The target is a PadR family transcriptional regulator from Pseudonocardia sp.

Target sequence: MAVLLLAAAGHSPGNAARLIDVIRRLSGGIFSLSEHSVYHALHRLRNNRLMRVSWEDGTRRYLLTPLGERVLDTRRREWAAFSEGFDRVLDAGSPRDR

Starting binder: MLKEEFEKVFEEVKKVPLTDLETFAKLMRQLRSIAAKAAENGDIKLVFEIGEGNFKAMFEDFQ

The predicted pose of the binder on its target:
Amino acid sequence: MAVLLLAAAGHSPGNAARLIDVIRRLSGGIFSLSEHSVYHALHRLRNNRLMRVSWEDGTRRYLLTPLGERVLDTRRREWAAFSEGFDRVLDAGSPRDR
Amino acid sequence: MLKEEFEKVFEEVKKVPLTDLETFAKLMRQLRSIAAKAAENGDIKLVFEIGEGNFKAMFEDFQ
Repeated sequence: MAVLLLAAAGHSPGNAARLIDVIRRLSGGIFSLSEHSVYHALHRLRNNRLMRVSWEDGTRRYLLTPLGERVLDTRRREWAAFSEGFDRVLDAGSPRDR
Repeated sequence: MLKEEFEKVFEEVKKVPLTDLETFAKLMRQLRSIAAKAAENGDIKLVFEIGEGNFKAMFEDFQ
């Protein structure tokens, strides 16, 4: 949960509803989260100073801090390192239209 | 033995604070190394268990 929210805020800062919509669109509809399900994760990300809140037009916006950017980058690299092996085998054994 | 190594590393990764980037990366490298050894040994069940563990370490909120 936390990594998806970090990625969404890095892509398009916004309130909880906007972050949920960004995740849904970026995932091609695979991840449709509710505000209830993300509320605790947003609270924890803010408490860990990975996100900060700014106010714009009376609306709360979640943005990444510099530390939040570093956490996201590390998580992206470790996921890529793990998943790359699977992708190479799947691409070689199961040809896709490219 | 590889399964015990996996379980030990996975329990440690669950304890890593979100902000401890170096420890997280170190433990994730250990998970990948164990998975490579399990695959080399033909232990496909353990490879799947490590894959599930990796996904949880990446996306579950343990803290």

All structures and all gains, losses or ties described here are computed estimates, not measurements.

## Positions 28, 55 and 59

Binder Met28 rests on target Glu78, and Phe55 and Phe59 on target Trp79. Phe59 also touches target Val3 and shares a backbone hydrogen bond with target Met1. How do Met28→Phe, Phe55→Leu and Phe59→Val alter recognition?

Predicted recognition worsens sharply, so the starting design stays. The mutant cannot be placed reliably on the target. Shrinking two neighbours of Trp79 while enlarging residue 28 may spoil the fit.

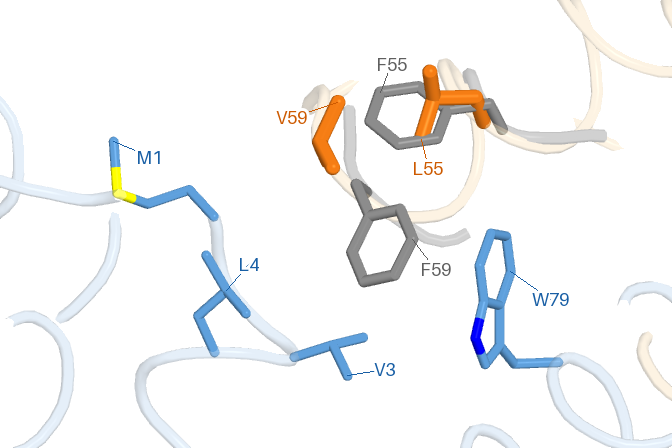
Phe59→Val and Phe55→Leu, laid onto the earlier pose, with old side chains gray, new ones orange and target Met1, Val3, Leu4 and Trp79 blue. In every panel, a dashed line is a polar contact in that particular model; the text follows the consensus of the predictions, so the two can differ.

## Positions 21 and 25

Binder Leu21 lies against target Arg70 and Val71, while Ala25 grazes target Glu78. Where do Leu21→Thr and Ala25→Ser leave the mutant?

It is predicted to be ahead and becomes the best design so far. Thr21 meets target Val71 and Thr74, and Ser25 hydrogen-bonds to Glu78. A small hydroxyl suits a carboxylate partner, though either change could explain the gain.

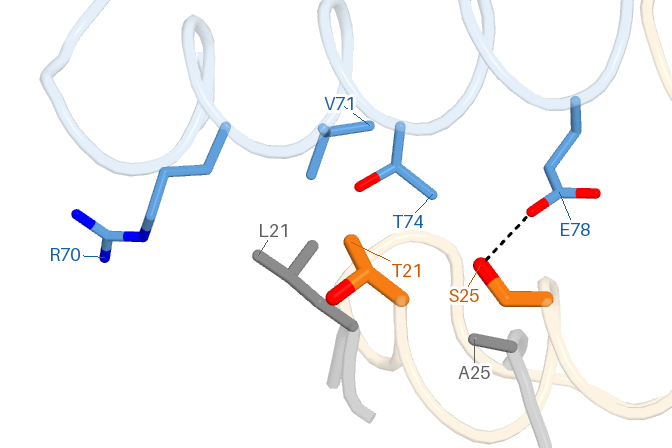
Leu21→Thr and Ala25→Ser with target Arg70, Val71, Thr74 and Glu78.

## Positions 24, 32, 48 and 54

Binder Phe24 lies on target Arg75 and Glu78, Arg32 forms a salt bridge with that glutamate, Asn54 touches target Phe82, and Phe48 has no steady partner. How do Phe24→Tyr, Arg32→Ile, Phe48→Trp and Asn54→Leu affect affinity?

Predicted affinity falls, and the changes are dropped. Tyr24 and Leu54 keep the old contacts, and Trp48 reaches target Phe86. Ile32 touches target Ala81 and Phe82 but cannot pair with a charge, a plausible cost.

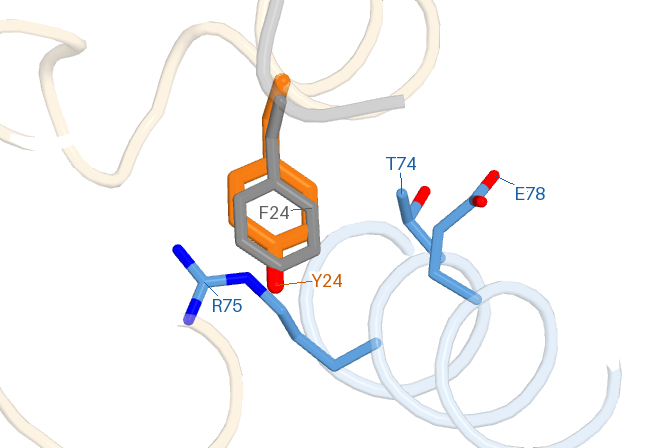
Phe24→Tyr with target Thr74, Arg75 and Glu78.

## Positions 24, 39 and 51

Beside Phe24's contacts with target Arg75 and Glu78, binder Gly51 only brushes target Phe82, and Ala39 makes no lasting contact. What happens to recognition with Phe24→Ile, Ala39→Ile and Gly51→Ser?

Modelled recognition is much worse. Ser51 settles against Phe82 and Ile39 stays unengaged, while Ile24 keeps Arg75 but loses Glu78. A branched side chain probably covers this patch less well than a flat ring.

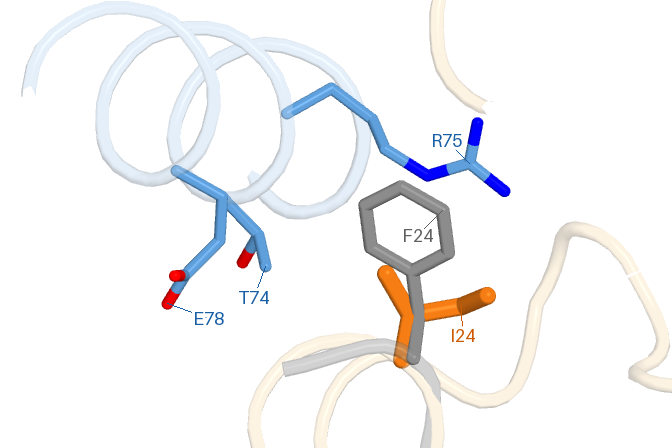
Phe24→Ile with target Thr74, Arg75 and Glu78.

## Positions 37 and 54

Binder Lys37 has no regular partner, and Asn54 touches target Phe82. Where does a mutant with Lys37→Glu and Asn54→Ser stand?

It falls behind in the prediction. Ser54 still touches Phe82 and Glu37 finds no partner. Binder Met58 shifts from target Arg75 to Glu78, which may matter, as may the charge reversal.

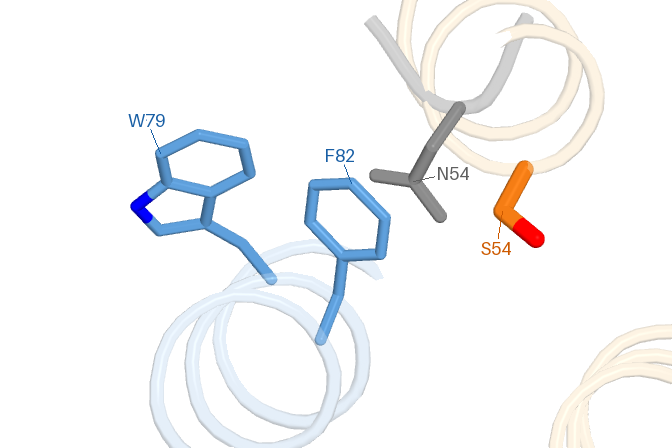
Asn54→Ser with target Trp79 and Phe82.

## Positions 39, 47 and 54

Binder Ala39 and Val47 lack steady contacts, while Asn54 meets target Phe82. What do Ala39→Glu, Val47→Phe and Asn54→Gln do to affinity?

They are expected to lower it. Glu39 gains nothing, Phe47 skims target Val89, and Gln54 stays on Phe82. Binder Met58 again leaves target Arg75, suggesting that this contact is useful.

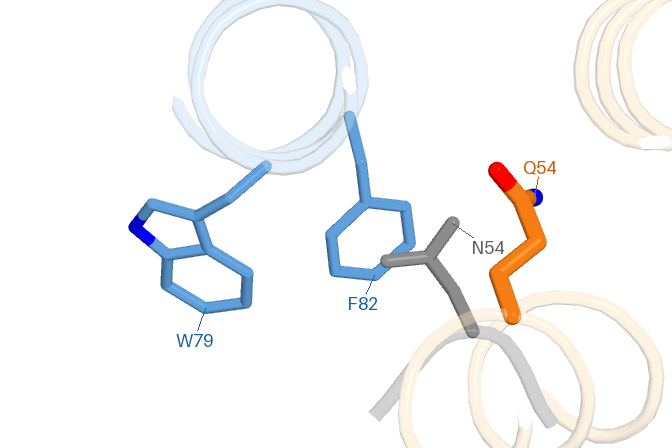
Asn54→Gln with target Trp79 and Phe82.

## Positions 25 and 63

Binder Ser25 hydrogen-bonds to target Glu78, and Gln63 grazes target Arg44. How does recognition respond to Ser25→His and Gln63→Thr?

It worsens in the model. Yet His25 keeps the bond and leans on Glu78, and Thr63 adds a backbone hydrogen bond to Arg44. The contacts do not explain this loss.

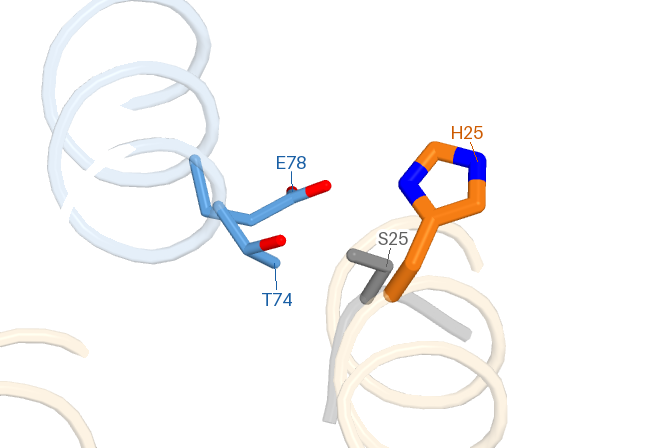
Ser25→His with target Thr74 and Glu78.

## Positions 32 and 61

Binder Arg32 and Asp61 form salt bridges with target Glu78 and Arg44, respectively. Where do Arg32→Asn and Asp61→Glu put the mutant?

It is predicted to trail the best design so far. Asn32 only brushes target Phe82, and Glu61 bonds to the backbone of target Met1. Binder Arg29 takes over the pairing with Glu78, apparently without making up for both lost bridges.

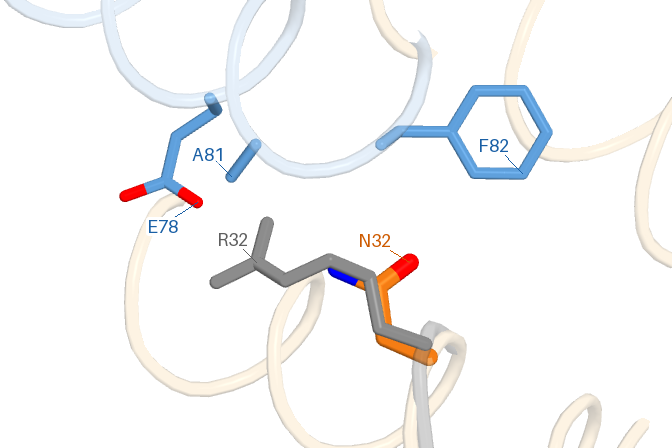
Arg32→Asn with target Glu78, Ala81 and Phe82.

## Positions 55, 58, 60 and 61

Binder Phe55 and Met58 touch target Trp79, Met58 also meets target Arg75, Asp61 pairs with target Arg44, and Glu60 is free. How do Phe55→Ile, Met58→Ile, Glu60→Met and Asp61→Met affect affinity?

Computed affinity drops. Ile55 moves to target Phe82, Ile58 adds target Glu78, Met60 grazes Arg44, and Met61 meets target Ala2, Val3, Leu6 and Arg75. This extra packing seemingly cannot replace the charge pairing with Arg44.

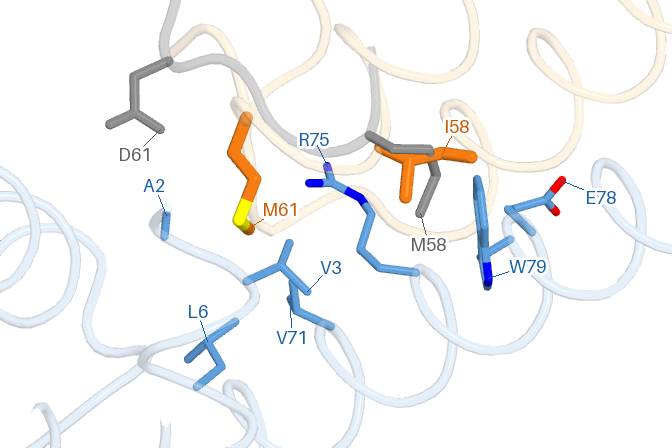
Asp61→Met and Met58→Ile, with the old binder laid onto the new pose, beside target Ala2, Val3, Leu6, Arg75, Glu78 and Trp79.

## Positions 39, 47, 55 and 61

Binder Phe55 rests on target Trp79 and Asp61 pairs with target Arg44, while Ala39 and Val47 remain unengaged. How do Ala39→Phe, Val47→Tyr, Phe55→Tyr and Asp61→Ile alter recognition?

Predicted recognition declines. Tyr55 keeps Trp79, but the other three new residues hold no steady contact. Binder Glu60 now bridges to Arg44, so where the acid sits may matter as well as its charge.

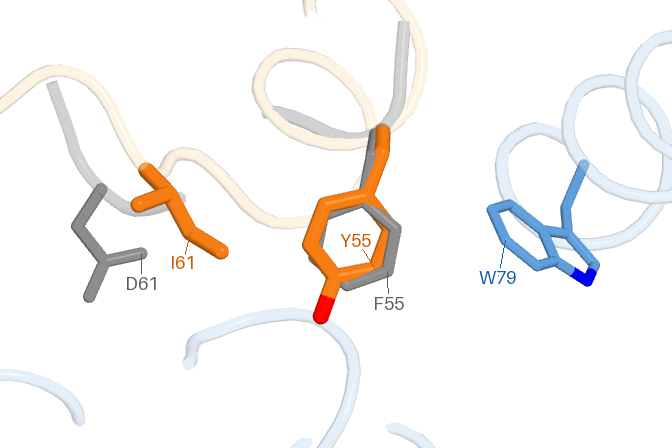
Asp61→Ile and Phe55→Tyr, with the old binder laid onto the new pose, beside target Trp79.

## Positions 16, 35, 54 and 58

Binder Val16 and Ala35 have no steady partners, Asn54 touches target Phe82, and Met58 lies on target Arg75 and Trp79. Where does the mutant with Val16→Ala, Ala35→Leu, Asn54→Ala and Met58→Gln stand?

It moves ahead in the prediction and becomes the best design so far. Ala16 stays free, Ala54 keeps Phe82, and Leu35 reaches target Phe82 and Phe86. Gln58 retains both partners, adds target Val3 and hydrogen-bonds to Arg75's backbone. Covering aromatic rings with leucine and satisfying a backbone group with an amide could both help.

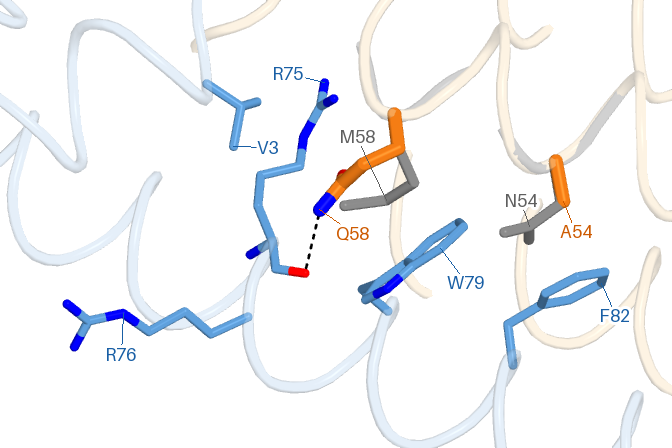
Met58→Gln and Asn54→Ala with target Val3, Arg75, Arg76, Trp79 and Phe82.

## Positions 24 and 47

Binder Phe24 still covers target Arg75 and Glu78, and Val47 now brushes target Phe86. What do Phe24→Val and Val47→Ala do to affinity?

Predicted affinity falls steeply, and no reliable pose emerges. Both side chains shrink, but the earlier losses involving position 24 make the missing ring the likelier cause.

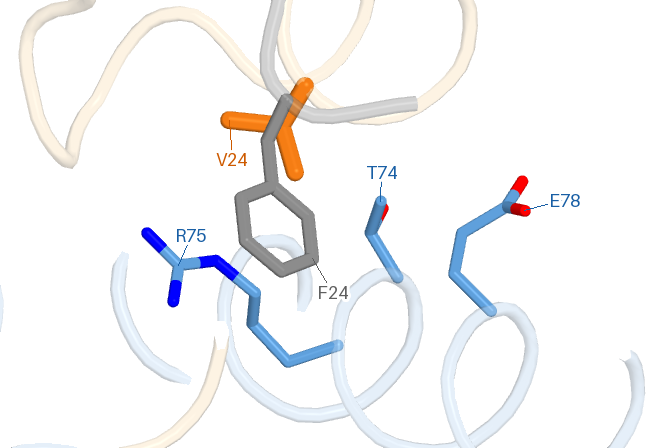
Phe24→Val with target Thr74, Arg75 and Glu78.

## Positions 44, 50 and 55

Binder Ile44 has no lasting contact, Ile50 grazes target Phe82, and Phe55 rests on target Trp79. How do Ile44→Met, Ile50→Val and Phe55→Lys alter recognition?

Predicted recognition improves, making this the best design so far. Met44 stays free, Val50 sits more firmly on Phe82, and Lys55 only skims Trp79. Closer packing at 50 may contribute, and a ring at 55 appears dispensable.

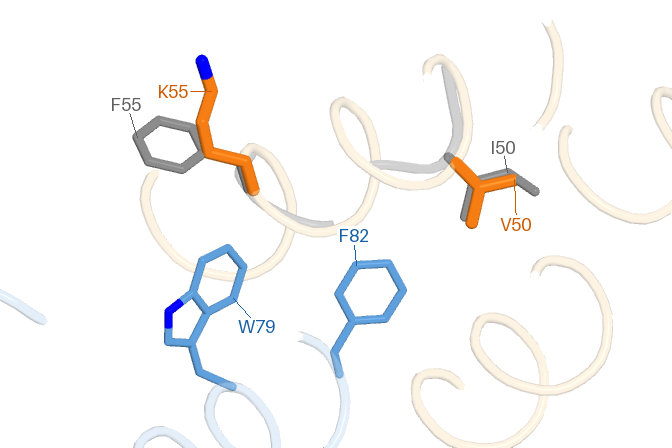
Ile50→Val and Phe55→Lys with target Trp79 and Phe82.

## Positions 26, 41 and 53

Binder Lys26, Asn41 and Gly53 make no steady target contact. Where do Lys26→Arg, Asn41→Gln and Gly53→Val leave the mutant?

It is modelled as falling behind. None of the new residues engages the target, and although binder Leu18 gains target Ala2, the contacts offer no explanation.

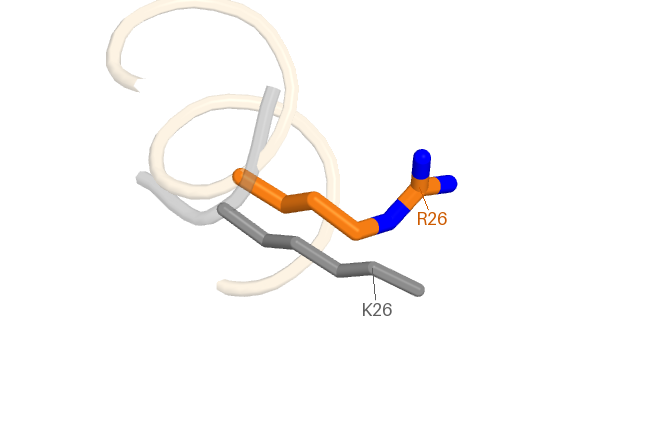
Lys26→Arg, with no target residue close enough to draw.

## Positions 24, 31, 35 and 55

Binder Phe24 covers target Arg75 and Glu78, and Leu35 covers target Phe82 and Phe86. Leu31 grazes Phe82, and Lys55 grazes target Trp79. How do Phe24→Tyr, Leu31→Tyr, Leu35→Phe and Lys55→Ala affect affinity?

Expected affinity is far lower. Tyr24 keeps its partners, Ala55 meets Trp79, and Phe35 extends to target Gly85 and Val89. However, Tyr31 loses contact and binder Val47 leaves Phe86, so the added bulk may disturb neighbouring packing.

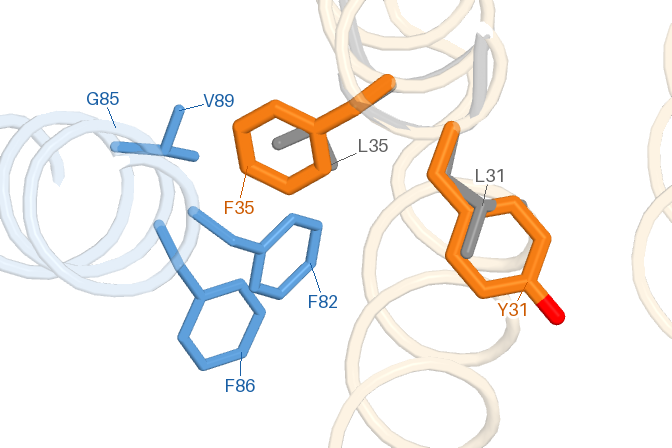
Leu35→Phe and Leu31→Tyr with target Phe82, Gly85, Phe86 and Val89.

## Positions 24, 25, 32 and 58

Binder Phe24, Ser25 and Arg32 all engage target Glu78, while Gln58 bonds to the backbone of target Arg75. What becomes of recognition with Phe24→Arg, Ser25→Ala, Arg32→Ile and Gln58→Arg?

It deteriorates badly in the prediction, leaving no dependable pose. Two polar partners of Glu78 disappear, and the new arginines near Arg75 may be repelled.

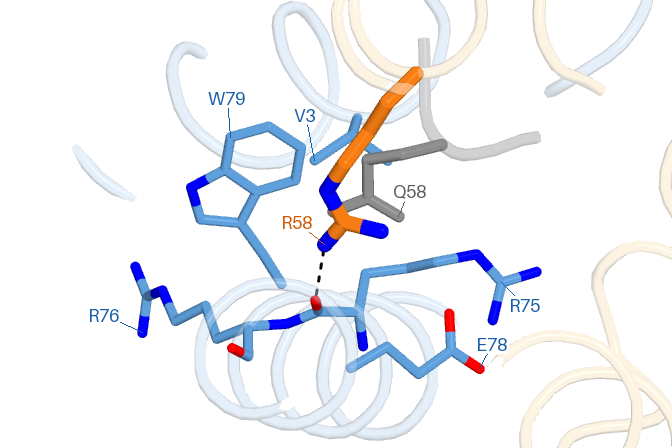
Gln58→Arg with target Val3, Arg75, Arg76, Glu78 and Trp79.

## Positions 1 and 53

Neither binder Met1 nor Gly53 steadily touches the target. Where does the mutant with Met1→Ser and Gly53→Val stand?

It is predicted to lag. Both positions stay unengaged, but binder Asp61 loses a hydrogen bond to the backbone of the target's Met1. Both mutants carrying Val53 fare worse, hinting at an indirect effect on the binder's helix.

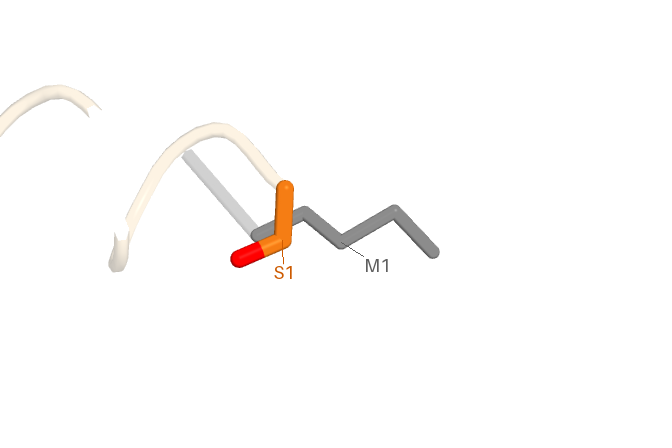
Binder Met1→Ser, with no target residue close enough to draw.

## What the target wants

The best design overall carries Val16→Ala, Leu21→Thr, Ala25→Ser, Ala35→Leu, Ile44→Met, Ile50→Val, Asn54→Ala, Phe55→Lys and Met58→Gln. It is predicted to bind far better than the start, with a confidently modelled interface.

Final binder: MLKEEFEKVFEEVKKAPLTDTETFSKLMRQLRSILAKAAENGDMKLVFEVGEGAKKAQFEDFQ

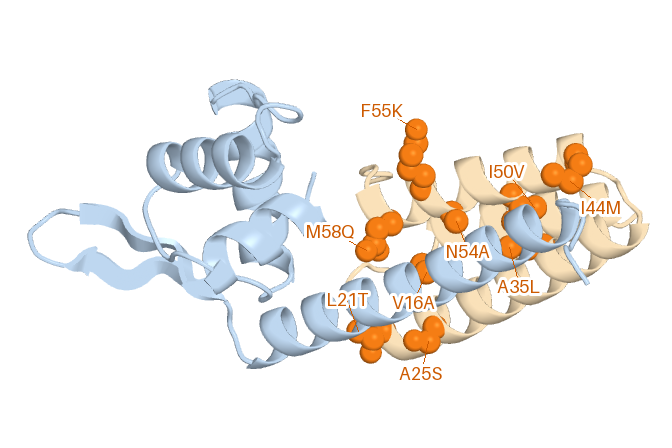
The final complex, with the target pale blue, the binder pale orange and changed side chains as orange spheres.

Because changes always came in groups, each preference is an inference. Around target Arg75 and Glu78, the predictions favor a ring at binder position 24 (Phe), a small hydrogen-bond donor at 25 (Ser), a positive charge at 32 (Arg) and an amide at 58 (Gln). Target Phe82 and Phe86 suit modest nonpolar residues such as binder Leu35, Val47, Val50 and Ala54. Binder Thr21 fits target Val71 and Thr74, Phe59 covers target Trp79, and Asp61 pairs with target Arg44.

The predictions argue against replacing Phe24, giving up either salt bridge, putting valine at 53, or adding bulk merely to make more contacts.